Mutating a nanobody against an ABM domain-containing protein

The target is an ABM domain-containing protein from Gammaproteobacteria: MIIVKGSFPIKEDEQPDALALVQALASASRGERGCLAYEVYLQADAPRVIMVWQQWSNLDALEIHFGSEHVGAFLDAIPDMIDGDVTSARFDVSSMDGDPIVEEVGEIVPMVLADNIILH

The starting binder is a 124-residue nanobody (VHH): QVKLEESGGGLVQAGGSLRLSCAASERKFISIGTAWFRQAPGAEREFVAVISWFDATKYYADSVKGRFTISRDNAKVTVYLQMNNLKREDTAVYFCAVNLGFGIQTNPEYYEYWGQGTQVTVSS

The predicted pose of the binder on its target:
């Protein structure tokens, strides 16, 4: 299973239109084979930052997703609305032993912070 | 699938300049995120620069900051690395790479698609 998180800082006056674009992307993506989740969030302390949380069954499903017409349409429309650094992270979930990961925090791949998109 | 093709490498004197190009077979993949890595003989592959689809996000290794510039031409579906004030330490094979997770990573293990590489040699 693959988890993808993306964060999109939006121009002050573009937030409603950008949110509509991200929601349309999410709606279309949920219909794809291998899409397990595609959820849209606003950052509570900075609601102009739109976050997308995605879950995919495998890399083949994710590759088909990035090749889709609805992703292409999103990537054509959103750049003029961006104000700041777009960040993302991908997590490859390979196995679990049935215990909550919270108790073993060191096994969680850190998310990208601040001014770049880094997995360490 | 996705094919990446580097060009623009060669021999240059120290203090000189080169521009590398990375062309992708499909517009949508070079649009997500493209990075340059380099590998000197006997060394591990090293991050150089990355550009996001949005042009708002560019990151450079400390060793190349102020000398190298990454850029994108959407009409030509091409990412460039302008290398100025080249040093002997910049001698390496340079690779472009694309990542499917919105494309900005400094760790080479997260890149699925790689070019064949182009040699850059800086002479004294």
């Amino acid at each position: 299973m693959i988890i993808v998180k993306g964060s999109f800082p939006i121009k002050e006056d573009e937030q409603p239109d950008a949110l509509a674009l991200v929601q349309a992307l999410a709606s279309a993506s949920r219909g794809e084979r291998g899409c397990l989740a595609y959820e849209v969030y606003l950052q509570a302390d900075a609601p102009r930052v739109i976050m997308v949380w995605q879950q995919w069954s495998n890399l083949d499903a994710l590759e088909i997703h990035f090749g889709s017409e609805h992703v292409g349409a999103f990537l054509d429309a959103i750049p003029d609305m961006i104000d700041g650094d777009v960040t993302s992270a991908r997590f490859d979930v390979s196995s679990m032993d049935g215990d909550p990961i919270v108790e073993e925090v060191g096994e969680i791949v850190p998310m990208v912070l601040a001014d770049n998109i880094i997995l360490h | 699938q996705v094919k990446l093709e580097e060009s623009g490498g060669g021999l240059v004197q120290a203090g000189g300049s080169l521009r590398l190009s990375c062309a992708a077979s499909e517009r949508k993949f070079i649009s997500i995120g493209t990075a340059w890595f380099r590998q000197a003989p006997g060394a591990e592959r090293e991050f150089v620069a990355v550009i996001s689809w949005f042009d708002a996000t560019k990151y450079y290794a400390d060793s190349v900051k102020g000398r190298f510039t990454i850029s994108r031409d959407n009409a030509k579906v091409t990412v460039y690395l302008q290398m100025n004030n080249l040093k002997r330490e910049d001698t390496a094979v340079y690779f472009c790479a694309v990542n499917l997770g919105f494309g900005i990573q400094t760790n080479p293990e997260y890149y699925e698609y790689w070019g064949q590489g182009t040699q850059v040699t800086v002479s004294s």

The starting design has no reliable modelled placement on the target. All structures here are computer models, and the effects on binding are predicted from them, not measured. Residues are numbered sequentially along each chain, without an antibody numbering scheme. Each step mutates the current lead, the best design so far.

The first step is I104→F in CDR3, and computed binding stays about level. The larger, aromatic side chain leaves the nanobody's placement just as uncertain, so the starting design remains the current lead.

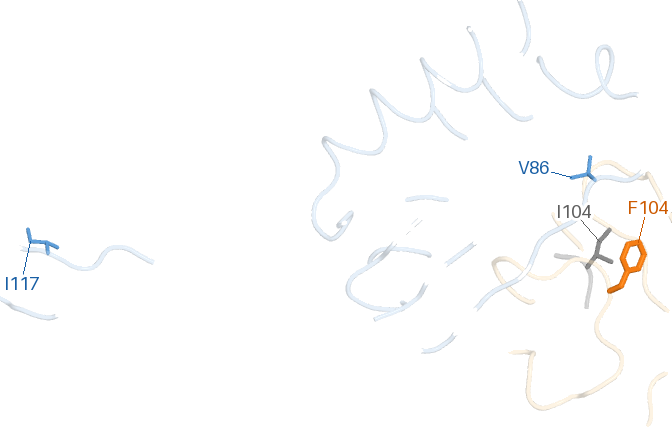
I104→F near target V86 and I117, with the old side chain gray, the new one orange and target residues blue. Dashes in these pictures mark polar contacts in a single prediction; the text goes by what most predictions agree on, which may be fewer bonds.

F54→K in CDR2 is disfavored by the calculation and is dropped. A positive charge replaces a hydrophobic ring, but neither version has a dependable pose, so contacts cannot explain the decline.

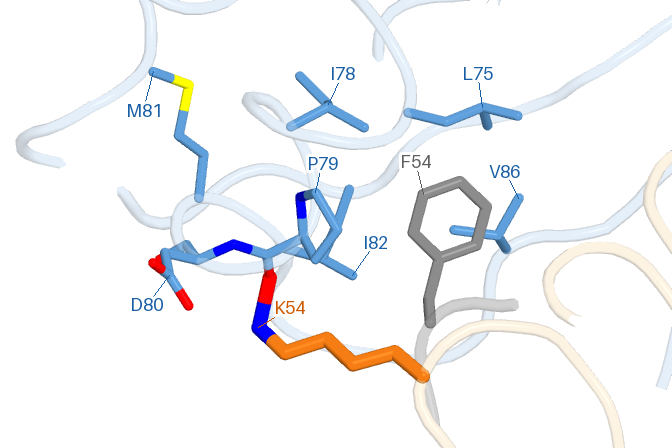
F54→K with target I78, P79, I82 and V86.

With G33→T + G101→N, the modelled interface improves and a credible pose appears. In CDR3, N101 hydrogen-bonds to S88 on a target strand, while T33 in CDR1 makes no consistent contact. Replacing glycines may also stiffen the loops, though the two effects cannot be separated. This becomes the current lead.

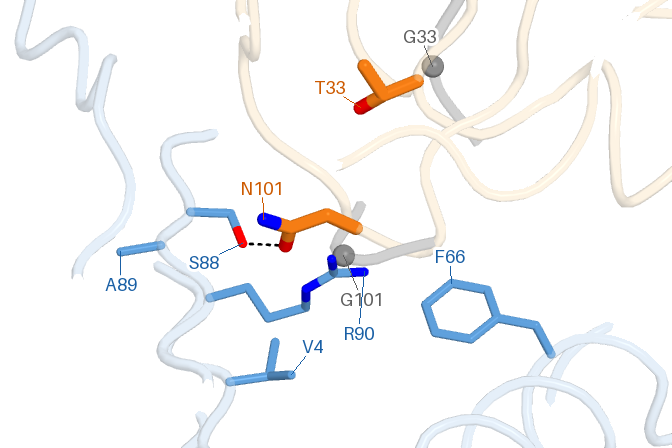
G33→T + G101→N with target F66, S88, A89 and R90.

F54→V makes little difference to computed binding. The phenylalanine lies against target P79, I82 and V86, whereas the smaller valine reaches only I82. Those extra contacts seem dispensable here, and the current lead keeps F54.

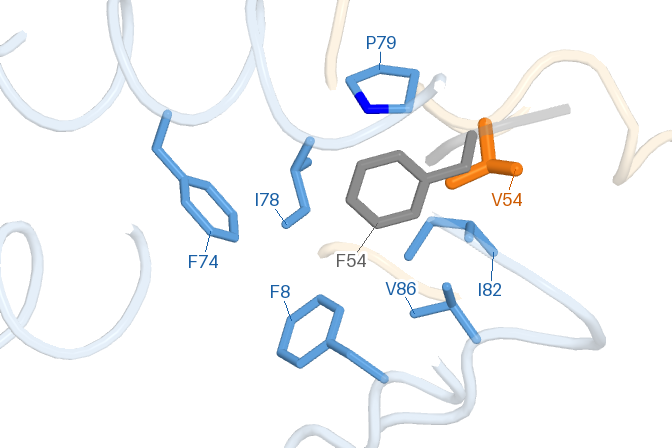
F54→V with target P79, I82 and V86.

After T106→Y + Y110→T in CDR3, the modelled interface deteriorates. T106 had no lasting target contact, and the backbone of Y110 hydrogen-bonded to target R90. The variant's placement becomes uncertain, perhaps because the loop changes shape, and it is set aside.

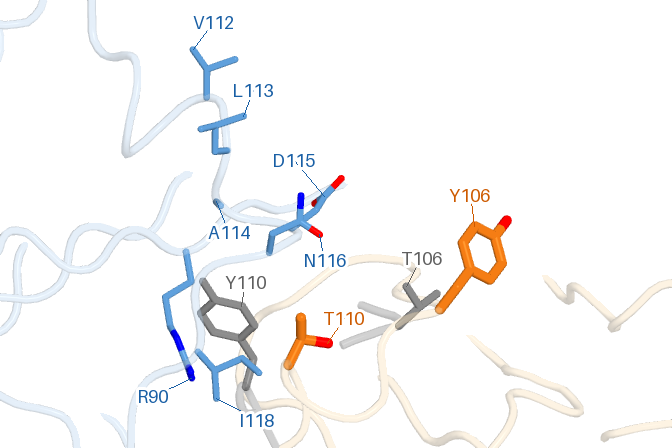
T106→Y + Y110→T with target R90, L113 and D115.

K28→N + T57→R sends computed binding up sharply. In CDR1, K28 touched target G67 and hydrogen-bonded to its backbone. N28 instead bonds to the backbone of target F66 and S68 and rests against L75, a plausible job for a short amide at a helix end. In CDR2, T57 only grazed target V86, while R57 lies against the oppositely charged target D85. Either mutation could drive the gain, and both are carried forward.

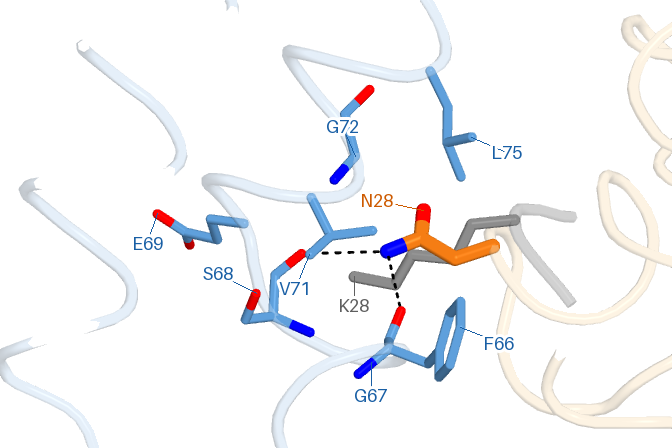
K28→N with target F66, G67, S68 and L75.

The calculation disfavors R57→S + N101→E. S57 hydrogen-bonds to target D85, and E101 keeps the bond to target S88 while touching R90. Nearby, binder W53 loses its packing with target F8, I78 and V86, although other contacts form. That loss or the more negative charge may outweigh the new interactions. Neither mutation is kept.

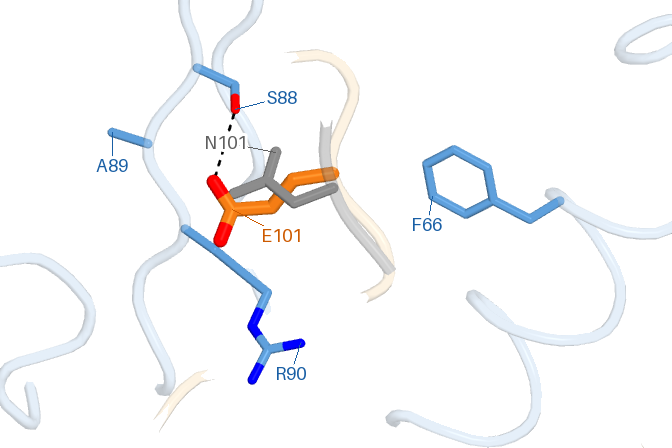
N101→E with target S88, A89 and R90.

Computed binding goes up with I32→L + G103→A, giving a new current lead. Position 32 in CDR1 still packs against target F66, and position 103 in CDR3 still only brushes target S88. These unchanged contacts do not explain the gain, though a subtler fit or a stiffer loop might.

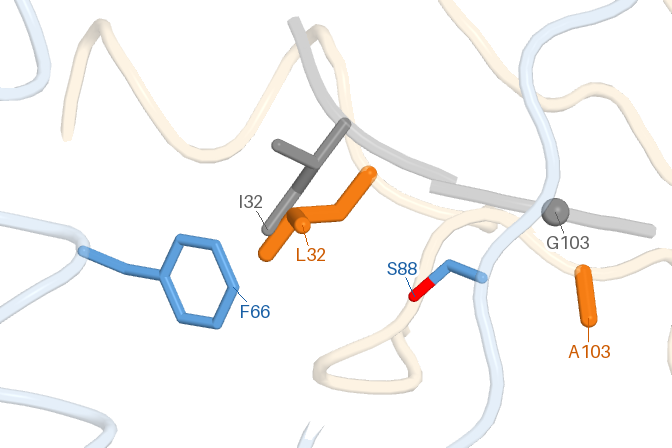
I32→L + G103→A with target F66 and S88.

L32→F + E112→D brings computed binding down and is discarded. F32 retains the contact with target F66, and D112 in CDR3 retains the salt bridge with target R90. The bulkier ring or the shorter acid may fit less comfortably, but the contacts do not say which.

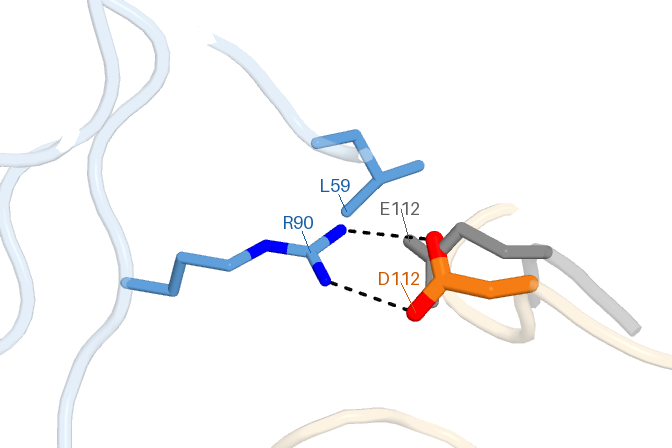
E112→D with target L59 and R90.

The modelled interface improves with S31→K in CDR1. Serine scarcely reached target L75, whereas lysine lies along it and forms a salt bridge with target D76. Binder W53 gains a hydrogen bond to the L75 backbone, and binder N28 loses contact with L75. A long carbon chain with a positive tip appears to suit these adjacent hydrophobic and acidic residues. K31 joins the current lead.

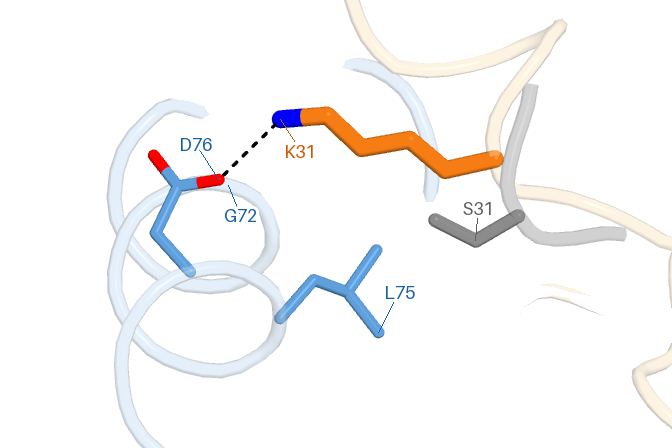
S31→K with target G72, L75 and D76.

Y113→H in CDR3 leaves the modelled interface about as good as before. Both polar rings touch target E63 and hydrogen-bond to it, which probably makes them interchangeable. Binder F29 picks up target G67 without evident benefit, and Y113 stays.

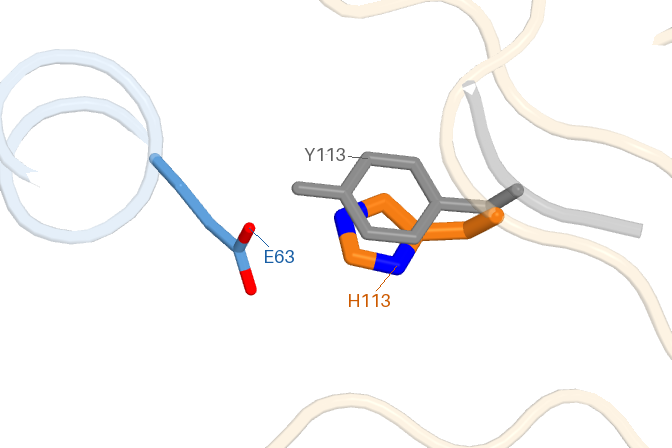
Y113→H with target E63.

Computed binding drops steeply with N28→L + L100→H, and the variant is rejected. It no longer has a trustworthy pose. Leucine's side chain cannot make the hydrogen bonds that N28 made to the target backbone. In CDR3, a polar histidine replaces the leucine that nestled against target L59, E63 and F66, with its backbone bonded to R90. Either change could be responsible.

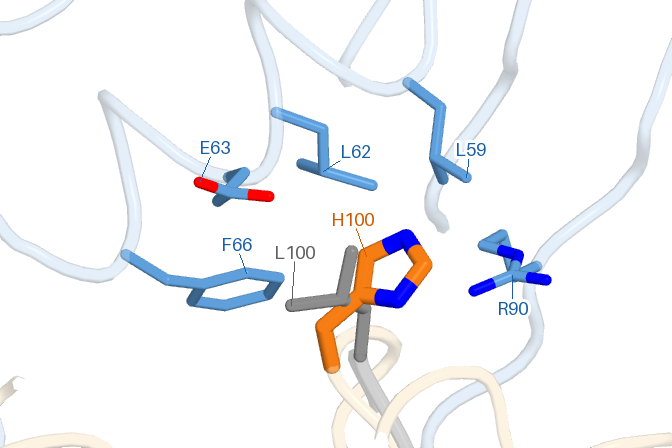
L100→H with target L59, E63, F66 and R90, the variant overlaid on the earlier design's pose.

F54→V, tried on the present background, is favored by the calculation and enters the current lead. Valine keeps the phenylalanine's contacts with target I78 and V86 but gives up F8. Binder D55 gains a hydrogen bond to the target V86 backbone, and binder N28 and F29 gain contacts with target L75 and G67, respectively, while binder W53 leaves target L75 and P79. The smaller side chain may let the loops settle differently. Since the same mutation was neutral earlier, its value seems to depend on its surroundings.

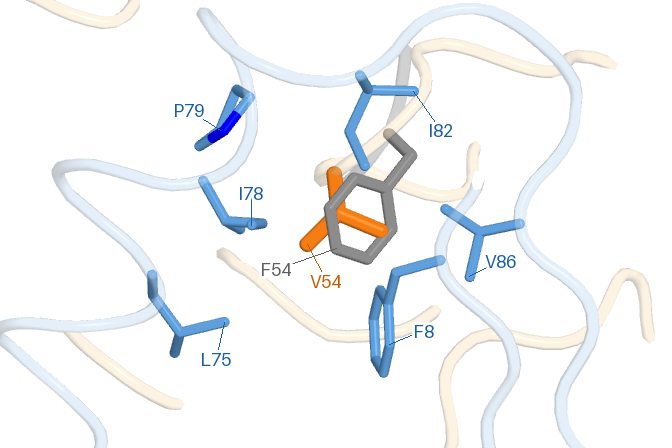
F54→V with target F8, I78 and V86.

With L32→Y + L100→I, the modelled interface deteriorates badly. Y32 adds a hydrogen bond to the target F66 backbone and a contact with L75, and binder R57 gains a salt bridge with target D85. However, I100 keeps only target F66, losing L59, E63 and the backbone bond to R90. Binder N101 also loses target S88, and binder F102 loses F66. Tyrosine's bulk or isoleucine's branching may displace CDR3, and the current lead stands.

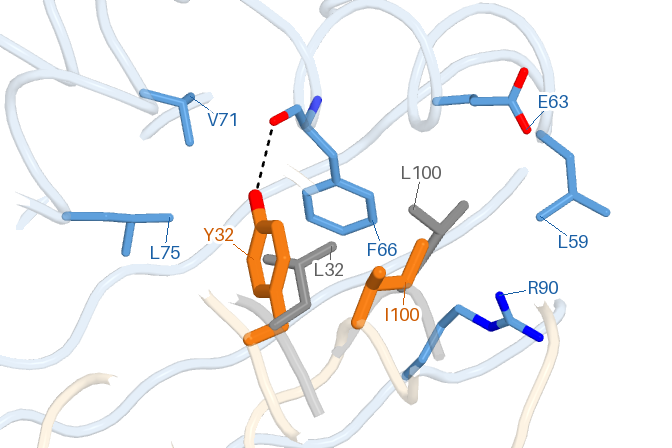
L32→Y + L100→I with target L59, E63, F66 and R90.

N101→A + E112→D is disfavored and left behind. Alanine cannot supply the side-chain hydrogen bond to target S88, and binder L100 loses its backbone bond to target R90, though D112 still pairs with R90. Weaker anchoring to the strand is a likely cause, but D112 has appeared only in disfavored pairs and may contribute.

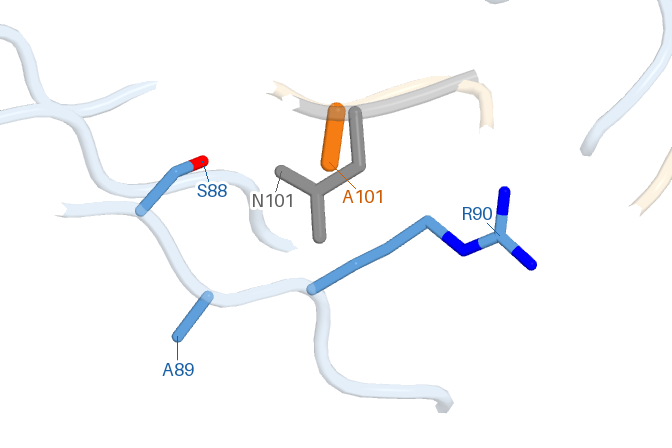
N101→A with target S88, A89 and R90.

Computed binding goes down with F102→T in CDR3. The phenylalanine spans target F8, F66, L75 and S88, while threonine only skims target V86 and S88. Binder R27 also loses its salt bridge with target D76. A small polar residue apparently leaves this hydrophobic patch underfilled, so F102 is retained.

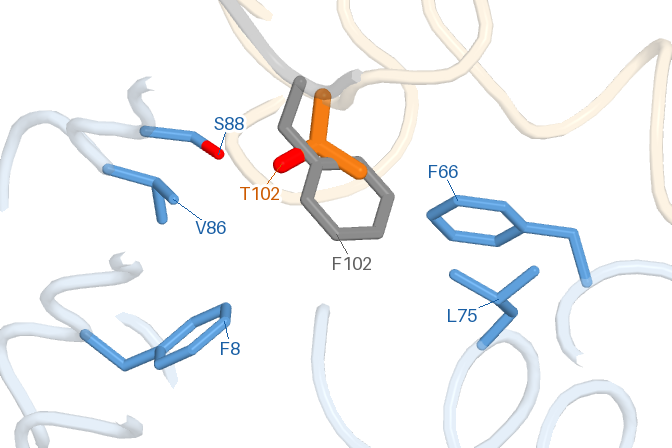
F102→T with target F8, F66, L75, V86 and S88.

The best design overall carries K28→N + S31→K + I32→L + G33→T + F54→V + T57→R + G101→N + G103→A. Its predicted binding is far better than the start's, and it sits in a well-defined modelled pose across the target's helices and strands.

Its sequence is: QVKLEESGGGLVQAGGSLRLSCAASERNFIKLTTAWFRQAPGAEREFVAVISWVDARKYYADSVKGRFTISRDNAKVTVYLQMNNLKREDTAVYFCAVNLNFAIQTNPEYYEYWGQGTQVTVSS

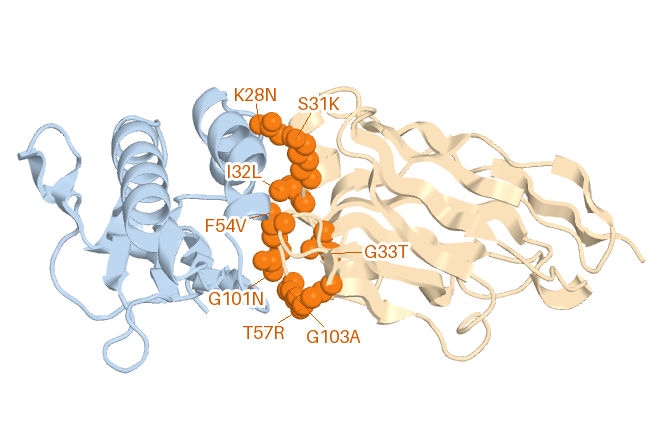
The whole final complex, with the target pale blue, the binder pale orange and side chains that differ from the start as orange spheres.

For this target, the predictions favor hydrophobic packing centered on its F66. A large aromatic residue at binder position 102 covers target F8, F66 and L75, supported by binder F29, L32 and L100. Binder position 54 is served by a compact valine against target I78 and V86, once the other mutations are in place.

Around that core, the predictions favor matched polar groups. Binder K31 and R27 pair with target D76, binder R57 lies by target D85, and binder E112 pairs with target R90. Asparagines at binder positions 28 and 101 bond to the target's F66 and S68 backbone and to its S88, respectively. Tyrosine or histidine at binder position 113 suits target E63.

The clearest change to avoid is a small polar residue at binder position 102. Lysine at 54 is also disfavored, though only in a design with an uncertain pose. The remaining cautions come from paired mutations and are less certain: aromatics at 32, replacements for L100, N28, R57 or N101, a shorter acid at 112, and T106→Y + Y110→T. In these models, an added hydrogen bond or salt bridge does not make up for disturbing the main contacts.